# Designing a minibinder for a Bacillota tail completion protein

The target is a tail completion protein from Bacillota.

Target sequence: MVTTLKLSDIISKWRDALQASTSIQTYCTTNFSQTPKIYVGINGKSAPADTDCPLIILYPGSKSEGLELAEYTYKLTVAWIIIKDATTTTDNITEYTGVSECDELGQLIYQELAELSADNPISEVHYNIEPVAYYPRFPGRMDITLKIKPVNGYSIDY

Starting binder: SNRDLEIEKRIEAVIKEFREYRKEAEKEAEKLAKIVEELAKNGEKEEEYKKAAKKLSEAQRRIMPLTLFIKILEVVKEWHKEDRLRQ

This is the structural model for those sequences.
């Protein structure tokens, strides 16, 4: 029997872990006055708006599985957006707090996914705070690679 | 393979569709921006100015989520292309 793991099953576990995360919920209510909305893909005809932020988007990417592979590879992507119209100025330094707050939300997301993946550690992440042309919107994105070694005749536990 | 190439084509079609949704939102925002600019020149219509500025903000609200999802789809398309070329 060929061992297989659906990308959508990984996404569902990510969705549930992020929804259940008290650290993410607390951070978002404290800094943005609402809990995050979580999407698996977007309906373009009714795409989320600024009022739906903070938001998190999950999407399955691609996978490589097969009997001749020593380990299987699963690639998935996560994005998030916050809205923050705030600056602080101290002496000659002016900071848009949304930059650091976007980065902190991204780190909390990553920590939850890393903990979920403790038995199959994340092998690679490409993490970006995206270039922002649309103040007060601050987006982030990460591309995650999981590598999981199949065990003879057993289901992949993720 | 031909199946892998078909997947890339389907993703590209969805990207083009989402680019059209974003273009529609940008056109509406551009139209409203011109109205707001004209009302700013005429200080006598403060209530109309505030209404137009609010509509402009609402028209812009979907552009970033659409842009971010287009980037997601572009990454996914590239991953499928890499998988095809590796085979």
């Amino acid at each position: 029997m060929v061992t297989t793991l659906k990308l959508s099953d990984i996404i569902s576990k990510w969705r549930d872990a992020l929804q259940a995360s008290t650290s993410i919920q607390t951070y978002c209510t404290t800094n943005f006055s609402q809990t995050p909305k979580i999407y698996v893909g977007i309906n373009g005809k009714s795409a989320p708006a600024d009022t739906d932020c903070p938001l998190i988007i999950l999407y399955p990417g691609s996978k490589s599985e097969g009997l001749e592979l020593a380990e299987y590879t699963y690639k998935l992507t996560v994005a998030w957006i916050i809205i923050k119209d705030a600056t602080t100025t101290t002496d000659n330094i002016t900071e848009y707090t949304g930059v650091s707050e976007c980065d902190e939300l991204g780190q909390l997301i990553y920590q939850e996914l890393a903990e979920l993946s403790a038995d199959n550690p994340i092998s690679e992440v490409h993490y970006n705070i995206e270039p922002v042309a649309y103040y007060p919107r601050f987006p982030g994105r990460m591309d995650i690679t999981l590598k999981i070694k199949p065990v003879n005749g057993y289901s992949i536990d993720y | 393979s031909n199946r892998d190439l078909e997947i890339e084509k389907r993703i590209e079609a969805v990207i083009k569709e989402f680019r059209e949704y974003r273009k529609e939102a940008e056109k509406e925002a551009e139209k409203l921006a011109k109205i707001v600019e004209e009302l700013a020149k005429n200080g006598e219509k403060e209530e109309e100015y505030k209404k137009a500025a609010k509509k402009l903000s609402e028209a812009q609200r979907r552009i970033m989520p659409l842009t971010l999802f287009i980037k997601i789809l572009e990454v996914v398309k590239e991953w499928h292309k890499e998988d095809r070329l590796r085979q």

All structures and binding outcomes here come from computation, not measurement.

## Phe69→Ile + Glu82→Ala

On the binder's second helix, Phe69 rests against target Gly41, Ile42, Ile57 and Tyr59, while Glu82 forms a salt bridge with target Lys75. The variant comes out far behind in the prediction, and the starting design remains the incumbent, the best so far. No reliable binding arrangement emerges. Losing the broad ring, the charge pair or both could be responsible.

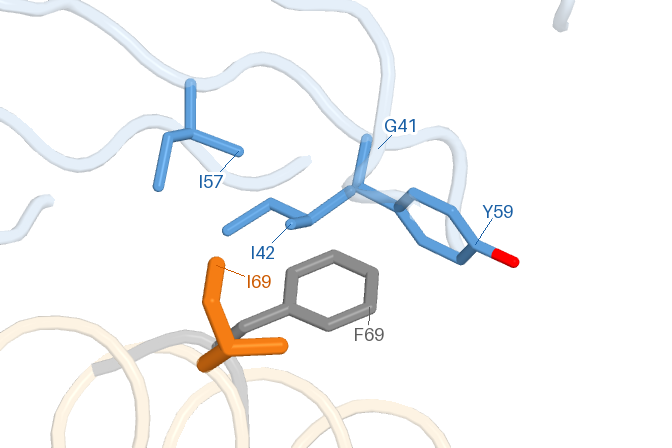
Phe69→Ile overlaid on the incumbent's pose near target Ile42, Ile57 and Tyr59, with the old side chain gray, the new one orange and target residues blue. Dashes in these pictures mark polar contacts in a single prediction; the text goes by what most predictions agree on, which may be fewer bonds.

## Leu68→Val + Val76→Ala

Binder Leu68 contacts target Ala79, Ile81 and Pro139; binder Val76 meets target Gly61. This pair ranks better and becomes the incumbent. Val68 keeps Ile81 and Pro139, while Ala76 only grazes target Tyr59. Binder Thr67 gains target Tyr134, and Phe69 shifts toward target Asn43 and Gly44. Smaller side chains may let the helix settle differently.

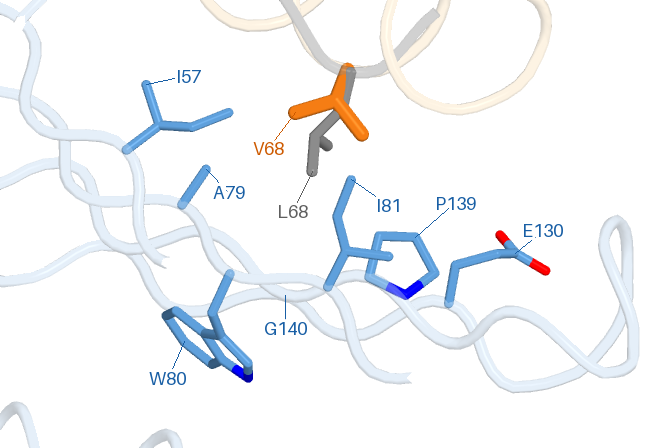
Leu68→Val beside target Ala79, Ile81 and Pro139.

## Phe69→Trp + Gln87→Leu

Binder Phe69 now lies against target Ile42, Asn43, Gly44, Ala47, Pro48 and Ile57, whereas the terminal Gln87 has no lasting partner. The modelled interface deteriorates sharply. Trp69 retains only the isoleucines, and Leu87 still makes no steady contact, so a poor fit of the larger ring is the likelier cause.

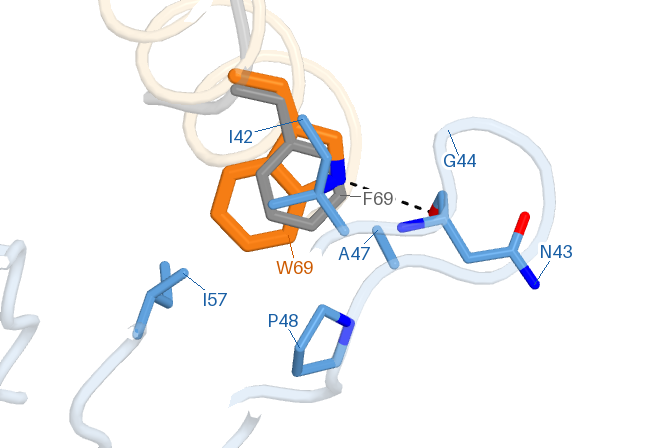
Phe69→Trp among target Ile42, Gly44, Pro48 and Ile57.

## Phe69→Leu + Asp83→Tyr

Binder Phe69 covers that same patch, and Asp83 hydrogen-bonds to target Ser62. The variant ranks far worse, with no dependable pose. Leucine is hydrophobic but may not replace a flat ring here, and tyrosine may be too bulky to preserve the hydrogen bond.

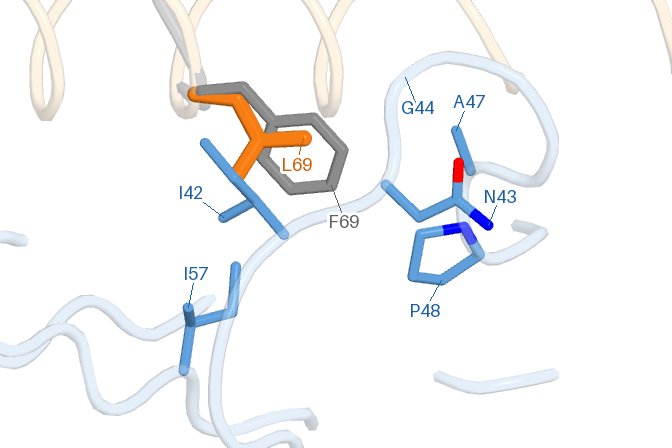
Phe69→Leu overlaid on the incumbent's pose near target Ile42, Pro48 and Ile57.

## Met64→Gly + Phe69→His

Binder Met64 reaches target Ile81, Tyr134, Arg137 and Pro139, next to the patch under Phe69. These mutations are predicted to destabilize the complex severely, leaving the binder's placement uncertain. Glycine removes a side chain and histidine adds polarity, so both plausibly erode hydrophobic packing.

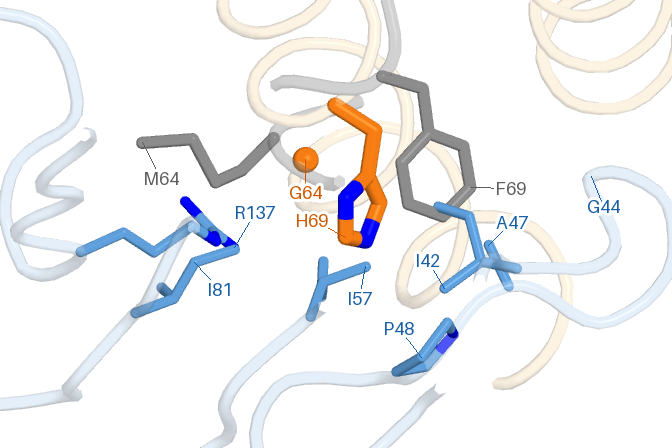
Met64→Gly + Phe69→His with target Ile42, Pro48, Ile81 and Arg137.

## Phe18→Arg + Tyr21→Arg

On the binder's first helix, Phe18 and Tyr21 lean on the target loop around Gly44, with Tyr21 also reaching target Lys45. The prediction puts this variant far behind, without a trustworthy pose. The arginines probably sacrifice aromatic packing while bringing positive charge near that lysine.

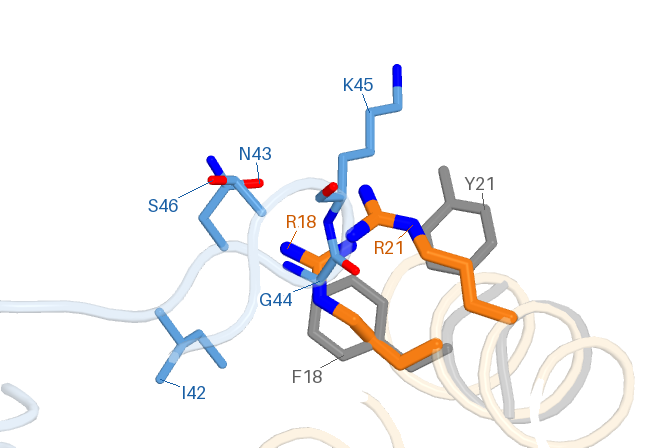
Phe18→Arg + Tyr21→Arg overlaid on the incumbent's pose beside target Gly44 and Lys45.

## Met64→Gln + Leu73→Tyr

Binder Met64 sits in the target's Ile81–Tyr134–Pro139 patch, and Leu73 touches target Ile42 and Tyr59. The result ranks much worse, and the docking is unresolved. Glutamine's polar amide may suit that patch poorly, or tyrosine may crowd leucine's site.

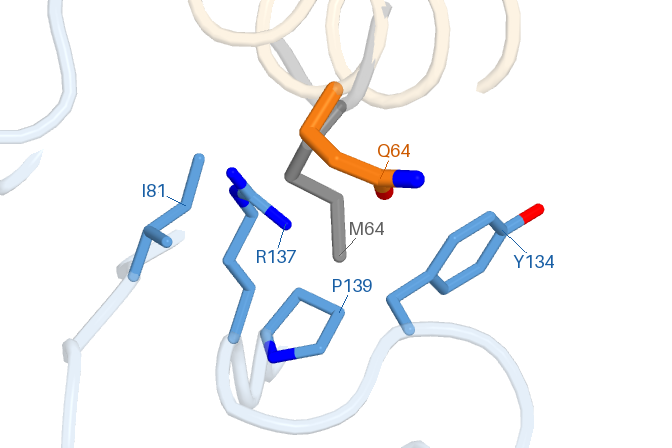
Met64→Gln overlaid on the incumbent's pose near target Ile81, Tyr134, Arg137 and Pro139.

## Trp79→Arg + His80→Glu

Binder Trp79 spans target Gly61, Lys75, Leu76 and Asp143. Binder His80 hydrogen-bonds to the Gly61 backbone and touches target Ser62. Together the mutations are predicted to destabilize the complex greatly, and no convincing pose results. Charged side chains apparently cannot replace both rings on these target strands.

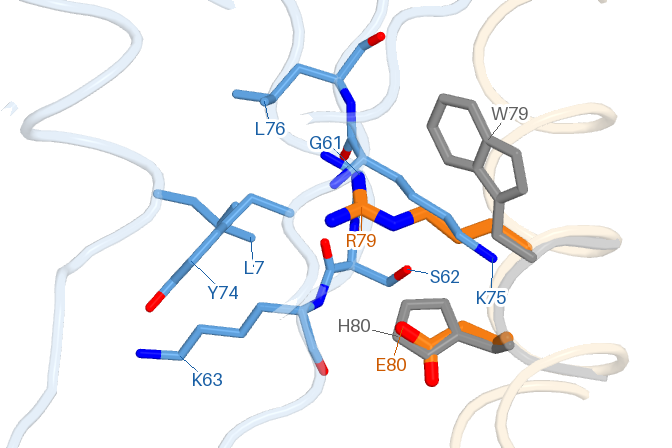
Trp79→Arg + His80→Glu against target Gly61, Ser62, Lys75 and Leu76.

## Pro65→Trp

Binder Pro65, within the second helix, touches only target Pro48. The modelled interface improves greatly, and this variant takes over as incumbent. Trp65 contacts target Ala47, Pro48, Leu55, Ile57 and Ile81 and hydrogen-bonds to the Pro48 backbone. Binder Ser57 gains hydrogen bonds to target Arg137, while Phe69 gives up Ala47 and Pro48. The indole seems to fill a hydrophobic hollow that proline left open; removing proline may also steady the helix.

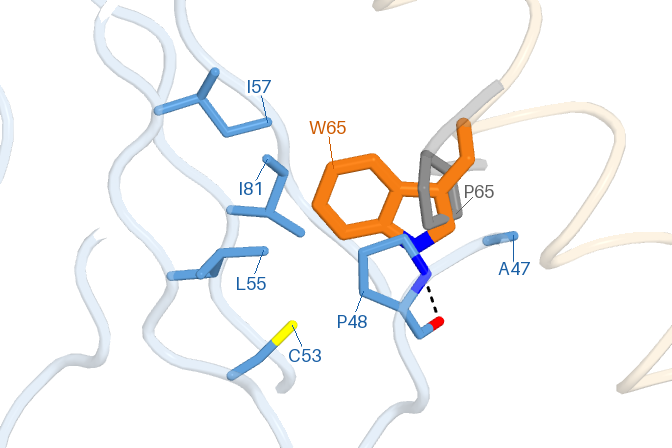
Pro65→Trp among target Ala47, Pro48, Leu55, Ile57 and Ile81.

## Arg62→Ser + Trp79→Tyr

Binder Arg62 merely brushes target Ala47, while Trp79 still covers target Gly61, Lys75, Leu76 and Asp143. This variant falls far behind in the prediction. Ser62 on the binder has no steady partner, Tyr79 keeps only Lys75, and binder Ser57 loses its backbone hydrogen bond to target Arg137. The smaller ring is the likelier culprit, though it is not tested alone.

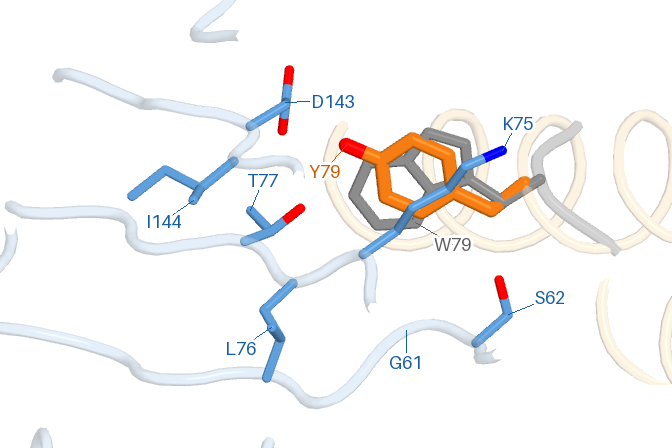
Trp79→Tyr near target Gly61, Lys75, Leu76 and Asp143.

## Phe18→Gly + Phe69→Lys

Binder Phe18 touches target Gly44, and Phe69 touches target Ile42, Asn43 and Gly44. The ranking is essentially unchanged, so the incumbent stays. Gly18 loses contact, but Lys69 lies along Ile42 and hydrogen-bonds to the Gly44 backbone. With Trp65 anchoring nearby, the binder may depend less on Phe69.

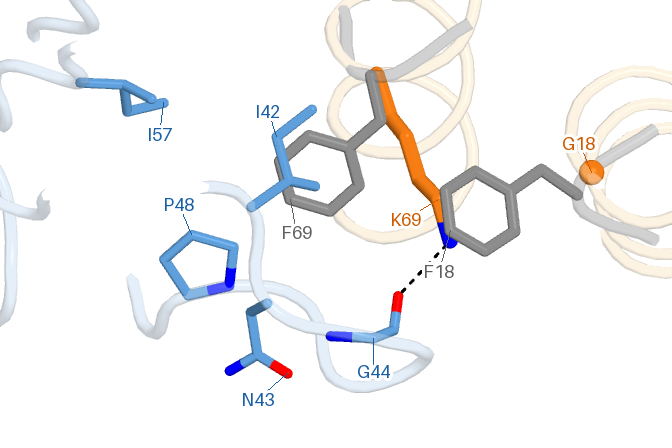
Phe18→Gly + Phe69→Lys by target Ile42, Asn43 and Gly44.

## Phe18→Tyr + Arg61→Gly

Binder Phe18 rests on target Gly44. Binder Arg61 hydrogen-bonds to the backbone of target Ala47 and Pro48 and also contacts target Ala49 and Arg137. The pair comes out ahead in the prediction and is carried forward. Tyr18 adds a hydrogen bond to the Gly44 backbone, Gly61 on the binder just skims Arg137, and binder Glu17 gains a salt bridge with target Lys45. The new polar contacts may help, as may removing a positive charge beside Arg137.

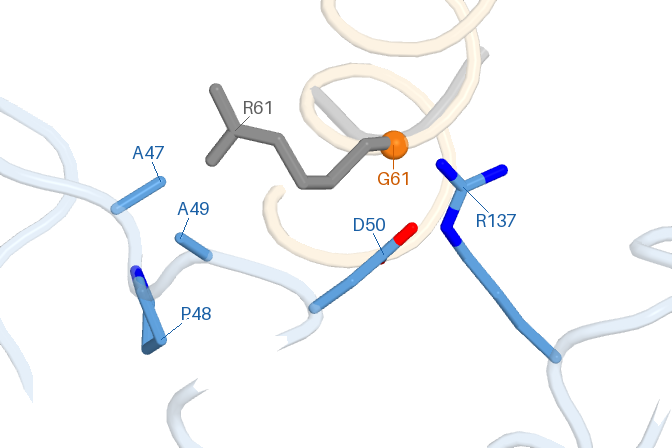
Arg61→Gly near target Ala47, Pro48, Ala49 and Arg137.

## Leu73→Trp

Binder Leu73 nestles against target Ile42 and Tyr59. This mutation ranks worse. Trp73 keeps only Tyr59, and binder Tyr18 and Trp65 lose their hydrogen bonds to the backbone of target Gly44 and Pro48, although other contacts form. A bulky ring probably shifts the binder, consistent with the earlier Tyr73 variant.

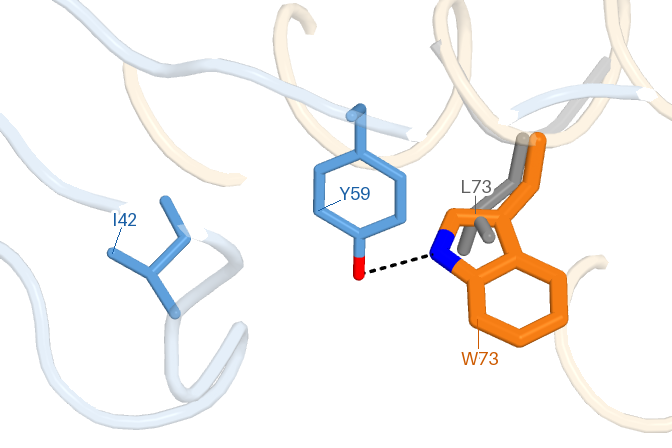
Leu73→Trp beside target Ile42 and Tyr59.

## Phe69→Ser + Val75→Thr

Binder Phe69 contacts target Ile42, Asn43, Gly44 and Pro48, and Val75 meets target Asp143. The variant draws level in the prediction, leaving the incumbent in place. Ser69 makes little contact, but binder Trp65 moves toward Asn43 and Gly44, and Thr75 adds a hydrogen bond to target Arg141. These gains may offset the missing ring.

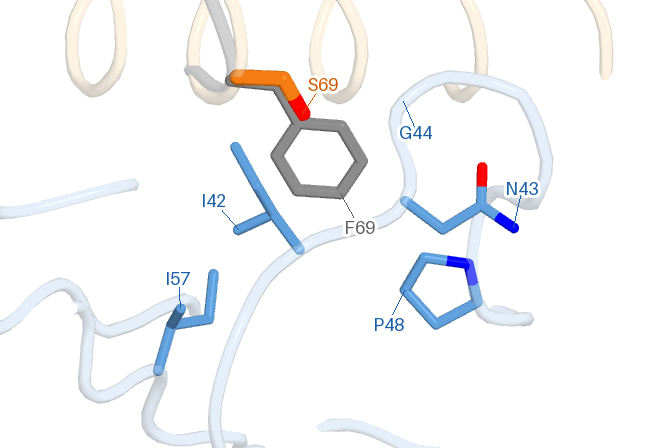
Phe69→Ser near target Ile42, Asn43, Gly44 and Pro48.

## Thr67→Ser + Val68→Leu

Binder Thr67 touches target Tyr134, and Val68 touches target Pro139. The modelled interface neither improves nor deteriorates appreciably, and neither mutation is kept. Ser67 hydrogen-bonds to Tyr134, while Leu68 trades Pro139 for target Ala79 and Ile81. Since leucine is tolerated here, valine may not explain the earlier gain from Leu68→Val + Val76→Ala.

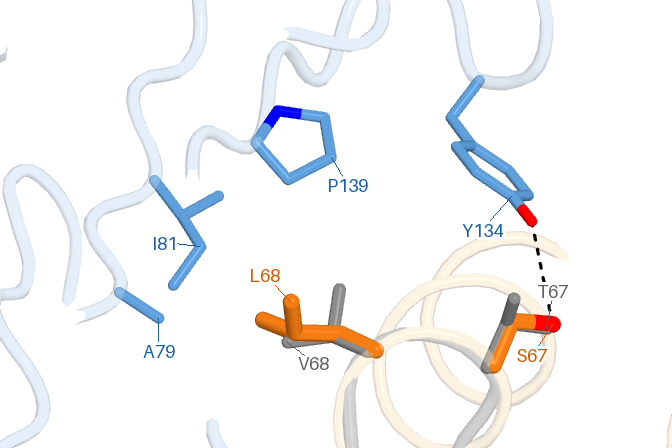
Thr67→Ser + Val68→Leu with target Ala79, Ile81, Tyr134 and Pro139.

## The overall best design

The best design carries Phe18→Tyr + Arg61→Gly + Pro65→Trp + Leu68→Val + Val76→Ala and ranks far better than the start, with a confidently predicted interface.

Final binder: SNRDLEIEKRIEAVIKEYREYRKEAEKEAEKLAKIVEELAKNGEKEEEYKKAAKKLSEAQGRIMWLTVFIKILEVAKEWHKEDRLRQ

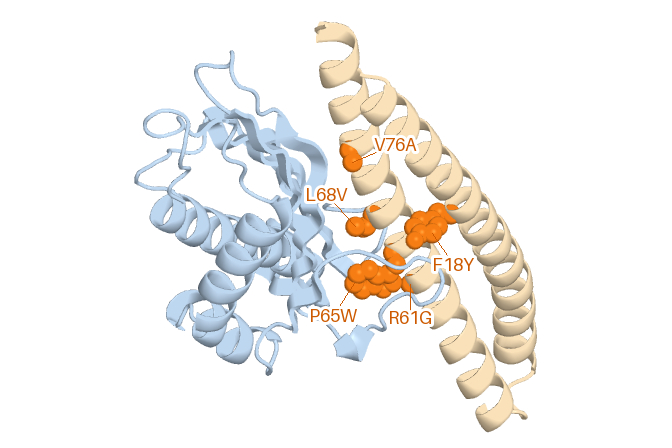
The final complex, with the target pale blue, the binder pale orange and side chains that differ from the start as orange spheres.

## What this target wants from a binder

The predictions most clearly favor tryptophan at binder position 65, filling the hollow around target Pro48, Leu55 and Ile81. Paired mutations give less certain support for hydrophobic Met64 against target Tyr134 and Pro139, and for Trp79 and His80 along the strands bearing target Gly61 and Lys75, with acidic binder residues 82 and 83 nearby.

At the target's Gly44–Lys45 loop, the favored design offers Tyr18, Tyr21 and Glu17. It has small residues at binder positions 61 and 76, while 68 accepts valine or leucine. Phe69 appears important without Trp65, but variants with lysine or serine there hold level once Trp65 is present.

The predictions argue against large aromatics at binder position 73, where leucine fits, and, more tentatively, against replacing Trp79, putting glycine or glutamine at 64, or placing paired arginines near target Lys45.